We start with a 78-residue minibinder that rests its second and third helices against a YHS domain-containing protein from Armatimonadota. The target sequence may represent just one domain of that protein.

Here is the target: MQLADYTNDKGEIVCPVMGTIIKDKSKAVGTYDFEGKRYYFCCGGCPELFEADPAKYSDGKALEPETKTDEHDH

And here is the starting binder: SMMIKAILDRIYDYVIRLAKIDPDRAIDIAIRTARRARRENEDEDDEEIKRIIADFHRNAVREILRIKKELEARKQNN

Predicted starting complex, target first:
Amino acid sequence: MQLADYTNDKGEIVCPVMGTIIKDKSKAVGTYDFEGKRYYFCCGGCPELFEADPAKYSDGKALEPETKTDEHDH
Amino acid sequence: SMMIKAILDRIYDYVIRLAKIDPDRAIDIAIRTARRARRENEDEDDEEIKRIIADFHRNAVREILRIKKELEARKQNN
């Protein structure tokens, strides 16, 4: 049984660390399987970050803007 | 372009120095820097810009993680 690919809400494969859309799986720099999903990475450094702390990046929260950091006084 | 490389080189120096004190914060800054740079240049068909950003991210993350592991190892061995 094949693992489901980790994707954004639009069904696009994205790097869980950088949020970059990976249009071509063969150009991903690596993969990592975690809790039933396969994660693809856009560039070097991302696999190492994910491997060091998968829970930090696996649910997509690391890709969300910080509420405080995205609130510029308009 | 030469401007984005100069900016990223300065941020690299900063995050490496910060990593010696607070490696988790240095990681977050490196990631957010690379994400913003990529987002601001996402319509660029310039492979050099893409490579500069990827090199910054890869190099910063790997060195910060090395520093973090070294700091953790010293705490466990002492």
């Amino acid at each position: 049984m094949q693992l489901a690919d980790y994707t954004n809400d639009k069904g696009e494969i994205v790097c869980p660390v950088m949020g970059t859309i990976i249009k071509d799986k063969s150009k991903a720099v690596g993969t990592y399987d975690f809790e039933g999903k396969r994660y693809y990475f856009c560039c070097g450094g991302c696999p190492e970050l994910f491997e060091a702390d998968p829970a930090k990046y696996s649910d997509g929260k690391a890709l969300e803007p910080e509420t405080k950091t995205d609130e510029h006084d308009h | 372009s030469m401007m984005i490389k100069a900016i990223l080189d300065r941020i690299y120096d900063y995050v490496i120095r910060l990593a010696k004190i607070d490696p988790d914060r240095a990681i977050d800054i490196a990631i957010r820097t690379a994400r913003r740079a990529r987002r601001e240049n996402e319509d660029e068909d310039d492979e050099e810009i893409k490579r500069i950003i990827a090199d910054f991210h890869r190099n910063a993350v790997r060195e910060i993680l090395r520093i973090k592991k070294e700091l953790e190892a010293r705490k466990q061995n002492n």

On the binder's second helix, I27, I31, A34 and R35 cover a largely hydrophobic patch made of target V17, M18, L49, Y57 and L63. Around it, binder D28 and R32 form salt bridges with target K56 and E66, respectively. On the third helix, binder H57, R58, V61 and L65 follow the target from the loop at C43, G44 and G45 into the helix carrying C46, E48 and L49.

Every structure and outcome we will discuss is computed, with designs judged at their predicted interface, and nothing is measured. Swaps are always in the binder, and each design is built on and compared with the best so far, which we call the parent.

## Design 1: H57F/R58E

We begin on the third helix, where binder H57 lies against target M18, C43 and C46, and binder R58 against target G44. The pair of swaps is predicted to improve binding, and this becomes the parent.

The phenylalanine keeps the histidine's contacts and adds target G45 and L49, while the glutamate stays on G44. Binder R38 lets go of target M18 and T20. A nonpolar ring probably suits these sulfur-rich, hydrophobic surroundings, though we cannot divide the credit between the swaps.

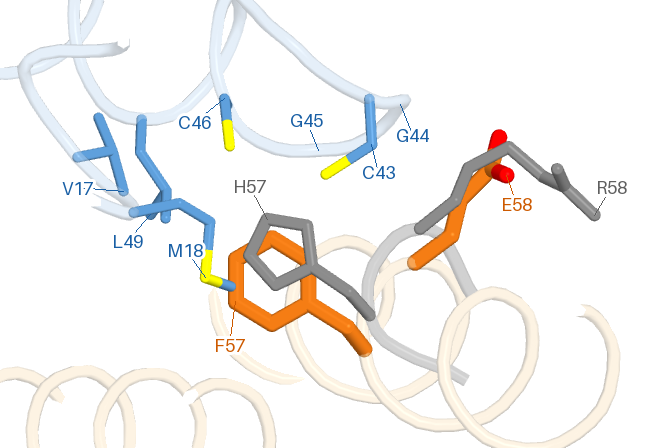
H57F/R58E, with old side chains in gray, new ones in orange, and target residues including M18, G44 and L49 in blue. The close-ups each come from a single predicted structure, whose polar contacts are dashed; the text follows the consensus of the predictions, so the two can differ.

## Design 2: I27A/D28E

Over on the second helix, binder I27 touches target L49, and binder D28 pairs with target K56. Predicted affinity is about unchanged, so the parent stays. Both new side chains only graze those partners, which suggests that neither contact is essential.

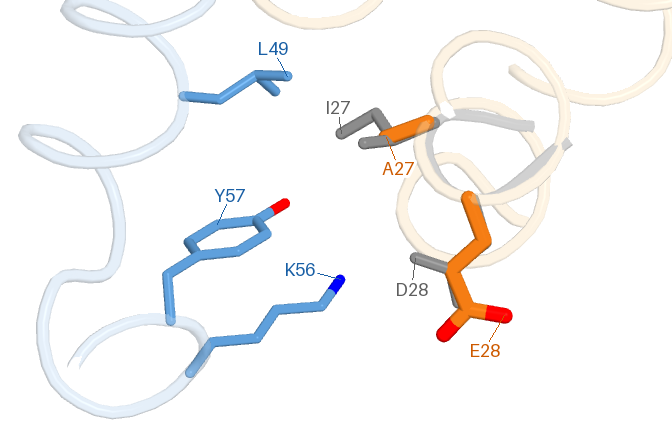
I27A/D28E beside target L49, K56 and Y57.

## Design 3: R35K/L65Q

In the parent, R35 lies along target M18 and hydrogen-bonds to its backbone, while binder L65 covers target E48 and L49. This design scores level with the parent and is not kept.

The lysine holds on to M18 without the hydrogen bond. The glutamine trades the leucine's packing for a hydrogen bond to the backbone of E48, so gains and losses may be cancelling.

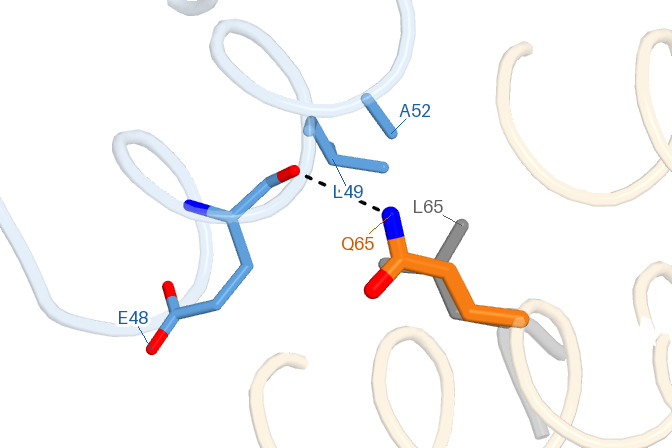
L65Q with target E48, L49 and A52.

## Design 4: M3S

Binder M3 sits in a loop near the start of the chain and has no lasting contact with the target. With serine there, predicted affinity rises, and we carry the swap forward. The serine makes no lasting contact either, so the interface contacts do not explain the gain.

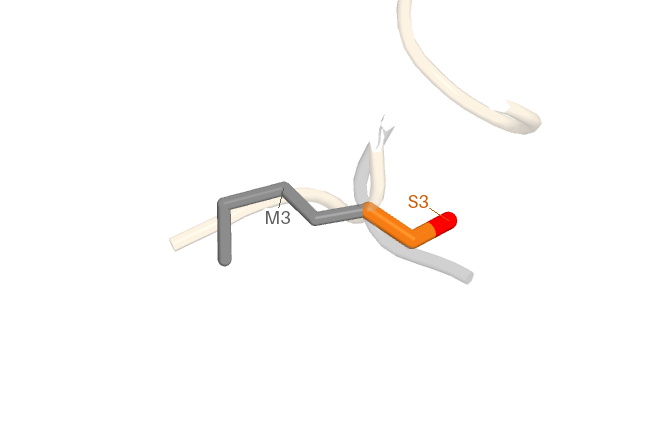
M3S, with the old binder laid onto the new pose and no target residue near enough to draw.

## Design 5: I31P/E58L

Binder I31 nestles among target V17, L49 and Y57, and binder E58 rests on target G44. The design is less likely to bind, by the model, and we keep the parent.

Proline retains only L49, the leucine still meets G44, and binder R35 rearranges its hydrogen bonds to the target backbone. Proline is the natural suspect, since it covers less of the patch and tends to disrupt helices, but neither swap is tested alone.

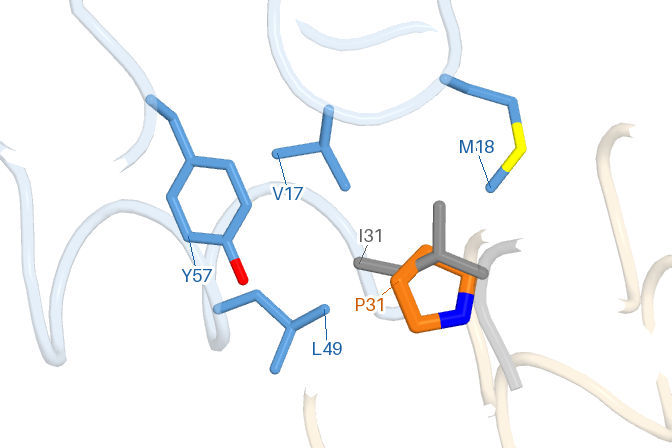
I31P facing target V17, M18, L49 and Y57.

## Design 6: V61T

Binder V61 touches target G45 and L49, and threonine offers a similar shape with a hydroxyl in place of a methyl. Predicted affinity holds about steady, and valine stays. The threonine keeps L49 but loses G45, and binder R32 no longer packs against target E66. A little polarity seems tolerable here.

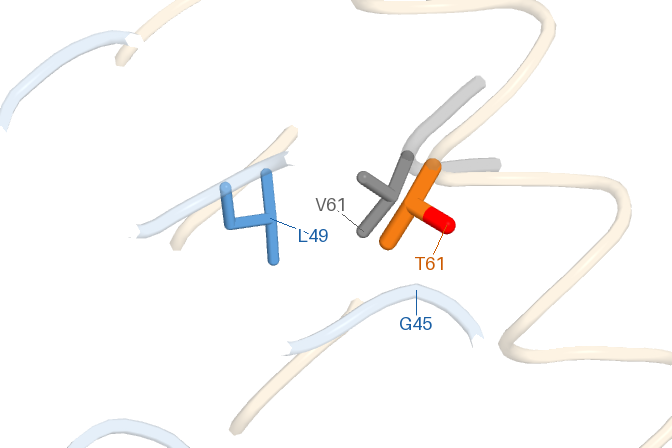
V61T next to target G45 and L49.

## Design 7: I31L

We return to binder I31, on target V17, L49 and Y57, and move the branch in its side chain. The design scores about the same as the parent, which we retain.

The leucine touches target V17 and M18. Binder R35 moves its backbone hydrogen bonding from target M18 to V17 and A62, and binder R38 settles against M18. Apparently there is more than one way to cover this patch.

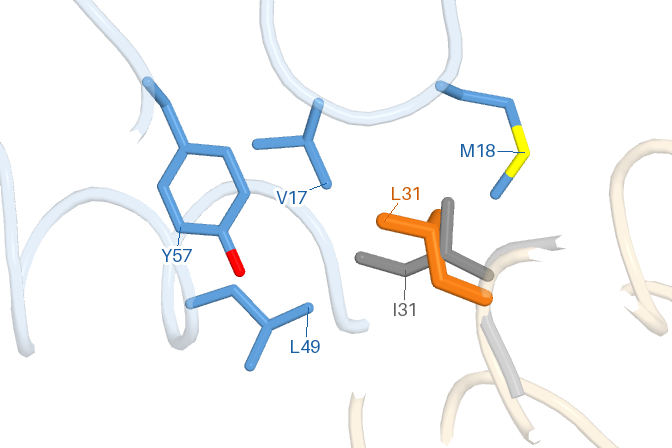
I31L among target V17, M18, L49 and Y57.

## Design 8: F57A/L65F

Binder F57 spans target M18, C43, G45 and C46, while binder L65 lies over target E48 and L49. Predicted affinity falls sharply, and the swaps are dropped.

The alanine reaches only M18, although the new ring at 65 adds target A52. The whole pose shifts, and the salt bridge from binder D28 to target K56 breaks. Removing the ring at 57 plausibly takes away an anchor, but the added bulk at 65 could contribute too.

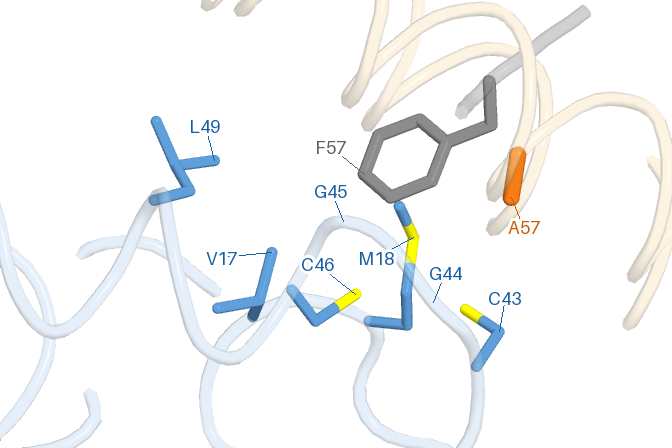
F57A with target M18, L49 and the stretch from C43 to C46.

## Design 9: E58D

Binder E58 rests against target G44, and this swap keeps its charge while shortening it by a methylene. The design scores far below the parent, so glutamate stays.

Yet the aspartate keeps that contact and adds hydrogen bonds to the backbone of target G44 and G45, and binder R35 and R38 gain contacts as well. None of that explains the fall. Perhaps aspartate's weaker preference for helices matters, or the cost of drawing its charge out of water. Notice that extra hydrogen bonds do not guarantee a better prediction.

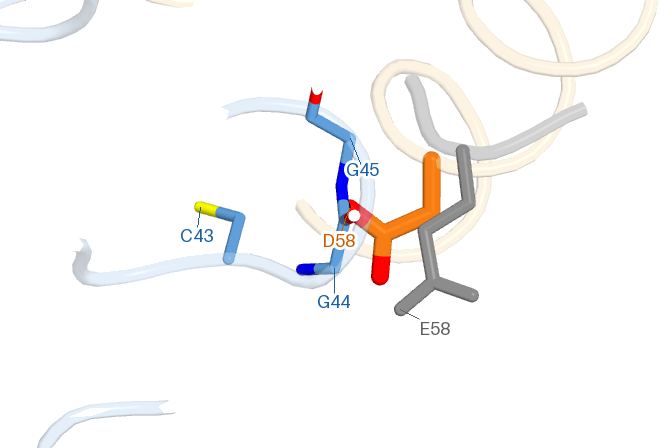
E58D beside target C43, G44 and G45.

## Design 10: A34K

Binder A34, on the second helix, touches target M18 with its small side chain. Lysine is predicted to improve binding, and this design becomes the parent.

The longer chain reaches target C43 as well as M18, while binder F57 gives up C43. Binder I31 gains target M18, and binder R35 adds a hydrogen bond to the backbone of target V17. The likely benefit is lysine's hydrocarbon stem, which can cover surface that alanine cannot reach.

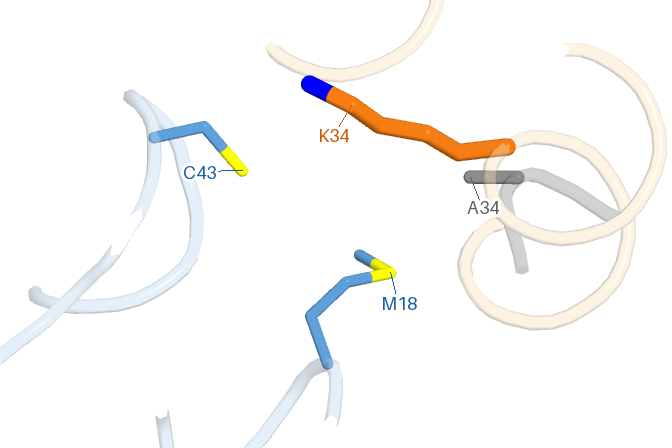
A34K with target M18 and C43.

## Design 11: K34F

Now binder K34, lying across target M18 and C43, becomes an aromatic residue. Predicted affinity falls, and we keep the lysine.

The ring touches the same residues, but binder R32 loses its salt bridge to target E66, and binder R35 loses its hydrogen bond to the M18 backbone. A rigid, bulky group may fit here only at its neighbours' expense.

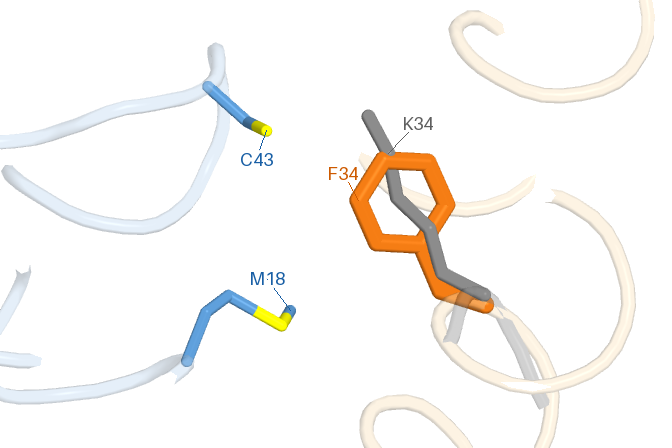
K34F near target M18 and C43, with the old binder laid onto the new pose.

## Design 12: R32Q

Binder R32 lies against target E66 and forms a salt bridge with it. With glutamine, the design is about as likely to bind, by the model, and the parent stands. The glutamine has no persistent target contact, so this bridge seems to add little, as is common when water competes for the charges.

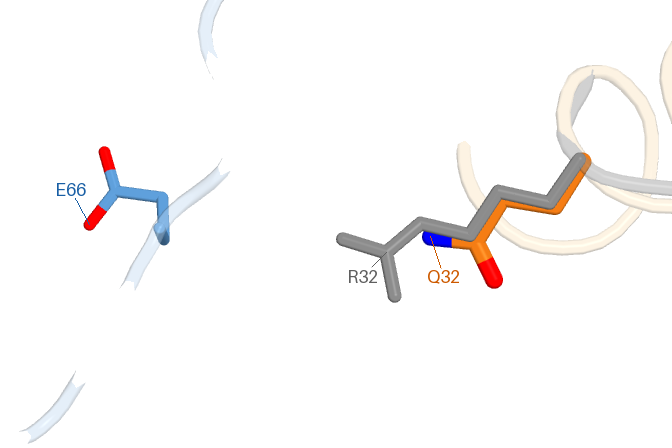
R32Q and target E66.

## Design 13: F57Q/E58L

In the current parent, F57 contacts target M18, G44, G45, C46 and L49, with binder E58 alongside on G44. These swaps are predicted to impair binding severely and are not kept.

The glutamine hydrogen-bonds to the G44 backbone but loses the ring's packing. The leucine remains on G44, and binder K34 loses target C43. A polar bond is probably poor compensation for broad hydrophobic cover, though position 58 is sensitive too and may share the blame.

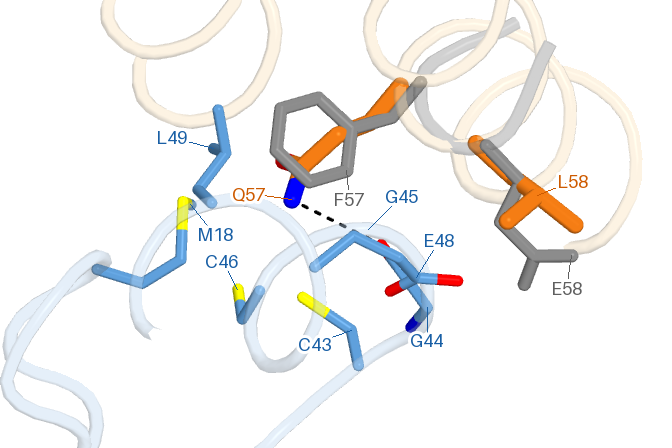
F57Q/E58L with target residues including M18, G44, C46 and L49.

## Design 14: K34Y

Binder K34, still against target M18 and C43, is now swapped for tyrosine. The design scores below the parent and is set aside.

Tyrosine preserves those contacts, but binder R35 loses its hydrogen bonds to the backbone of target V17 and M18. As with phenylalanine, a ring at 34 appears to unsettle the arginine next door.

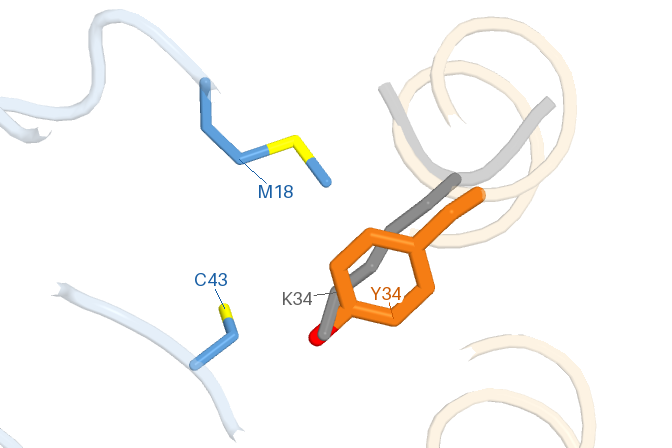
K34Y beside target M18 and C43.

## Design 15: I31V/R35N

Binder I31 covers target V17, M18 and L49. Binder R35 leans on target M18 and hydrogen-bonds to the backbone there and at V17. With both swapped, the design is less likely to bind, by the model, so the parent remains.

Valine loses L49, and asparagine keeps only the hydrogen bond to M18. Binder R32 also loses its bridge to target E66, and binder K34 its contact with target C43. The shorter side chains probably lack reach, although we cannot separate their effects.

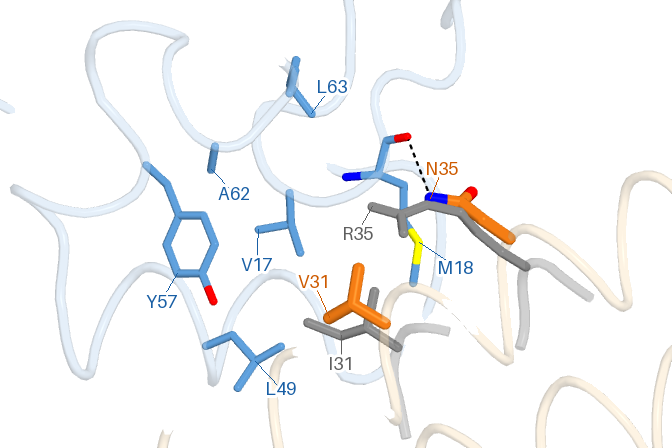
I31V/R35N with target residues including V17, M18 and L49.

## Design 16: L65N

Binder L65 lies on the target helix, across E48, L49 and A52. Predicted affinity falls steeply with asparagine, and leucine stays.

The new side chain merely brushes E48, so lost hydrophobic packing is the likely cause. Recall that glutamine was tolerated here alongside R35K. Its extra length and greater comfort in a helix may explain the difference.

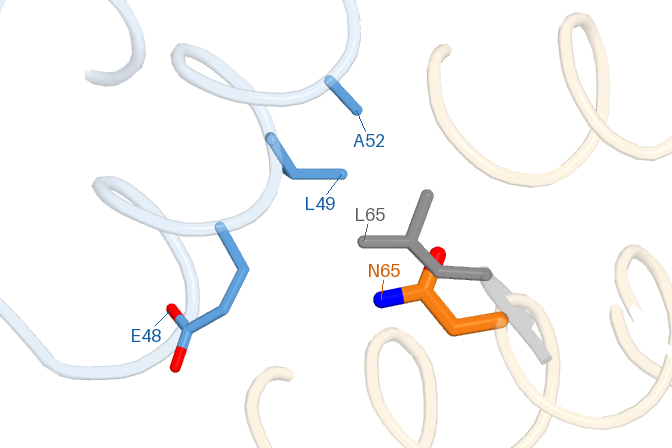
L65N facing target E48, L49 and A52.

## Design 17: K34M

Here binder K34, on target M18 and C43, gives way to an uncharged chain of similar length. The design scores on a par with the parent, and we stay with lysine.

Methionine touches M18, while binder F57 picks up target C43 again. This suggests that length and flexibility matter more at 34 than positive charge.

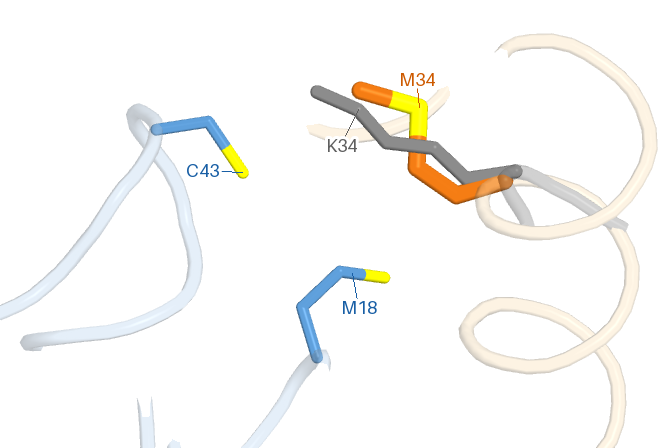
K34M alongside target M18 and C43.

## Design 18: I27L

Binder I27 rests on target L49 and is swapped for its isomer. The change is predicted to impair binding and is not carried forward.

Leucine still touches L49, so the contacts offer no explanation. Since alanine was tolerated here alongside D28E, an awkward shape may cost more than a smaller side chain does.

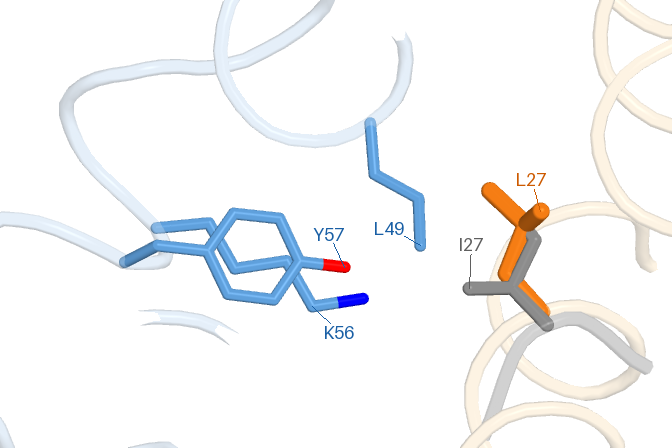
I27L near target L49, K56 and Y57.

## What this target wants

The best design is design 10, which carries M3S/A34K/H57F/R58E. It scores far above the start, and its interface is predicted with confidence.

Here is its sequence: SMSIKAILDRIYDYVIRLAKIDPDRAIDIAIRTKRRARRENEDEDDEEIKRIIADFFENAVREILRIKKELEARKQNN

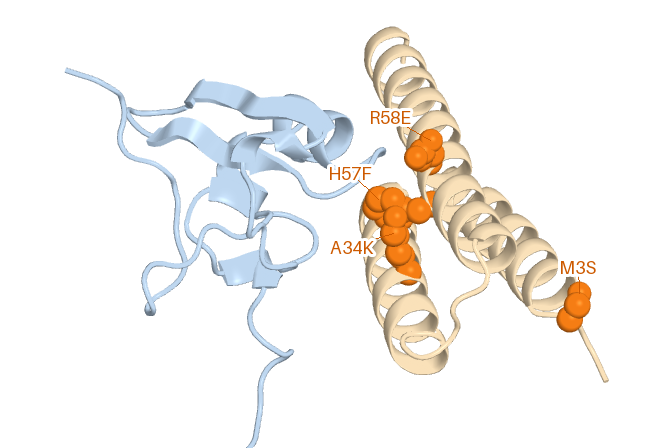
The whole final complex, with the target in pale blue, the binder in pale orange, and side chains that differ from the start as orange spheres.

The predictions favor a binder that covers the hydrophobic surface around target M18 and L49 and follows the loop from C43 to G45. On the binder's third helix, that means phenylalanine at 57, glutamate at 58 and leucine at 65, with valine or threonine at 61. The case for F57 rests on paired swaps, whereas single swaps support E58 and L65.

On the binder's second helix, they favor isoleucine or leucine at 31, a long, flexible lysine or methionine at 34, and a long side chain such as arginine at 35 to meet target M18. Isoleucine is preferred to leucine at binder position 27. The salt bridges to target K56 and E66 look dispensable, at least one at a time, and serine at binder position 3 helps for reasons the contacts do not reveal.

As for what to avoid in the binder, the predictions weigh most heavily against aspartate at 58, asparagine at 65 and designs that give up the ring at 57. They also disfavor aromatic rings at 34, and the combinations that put proline at 31 or shorten 31 and 35 together.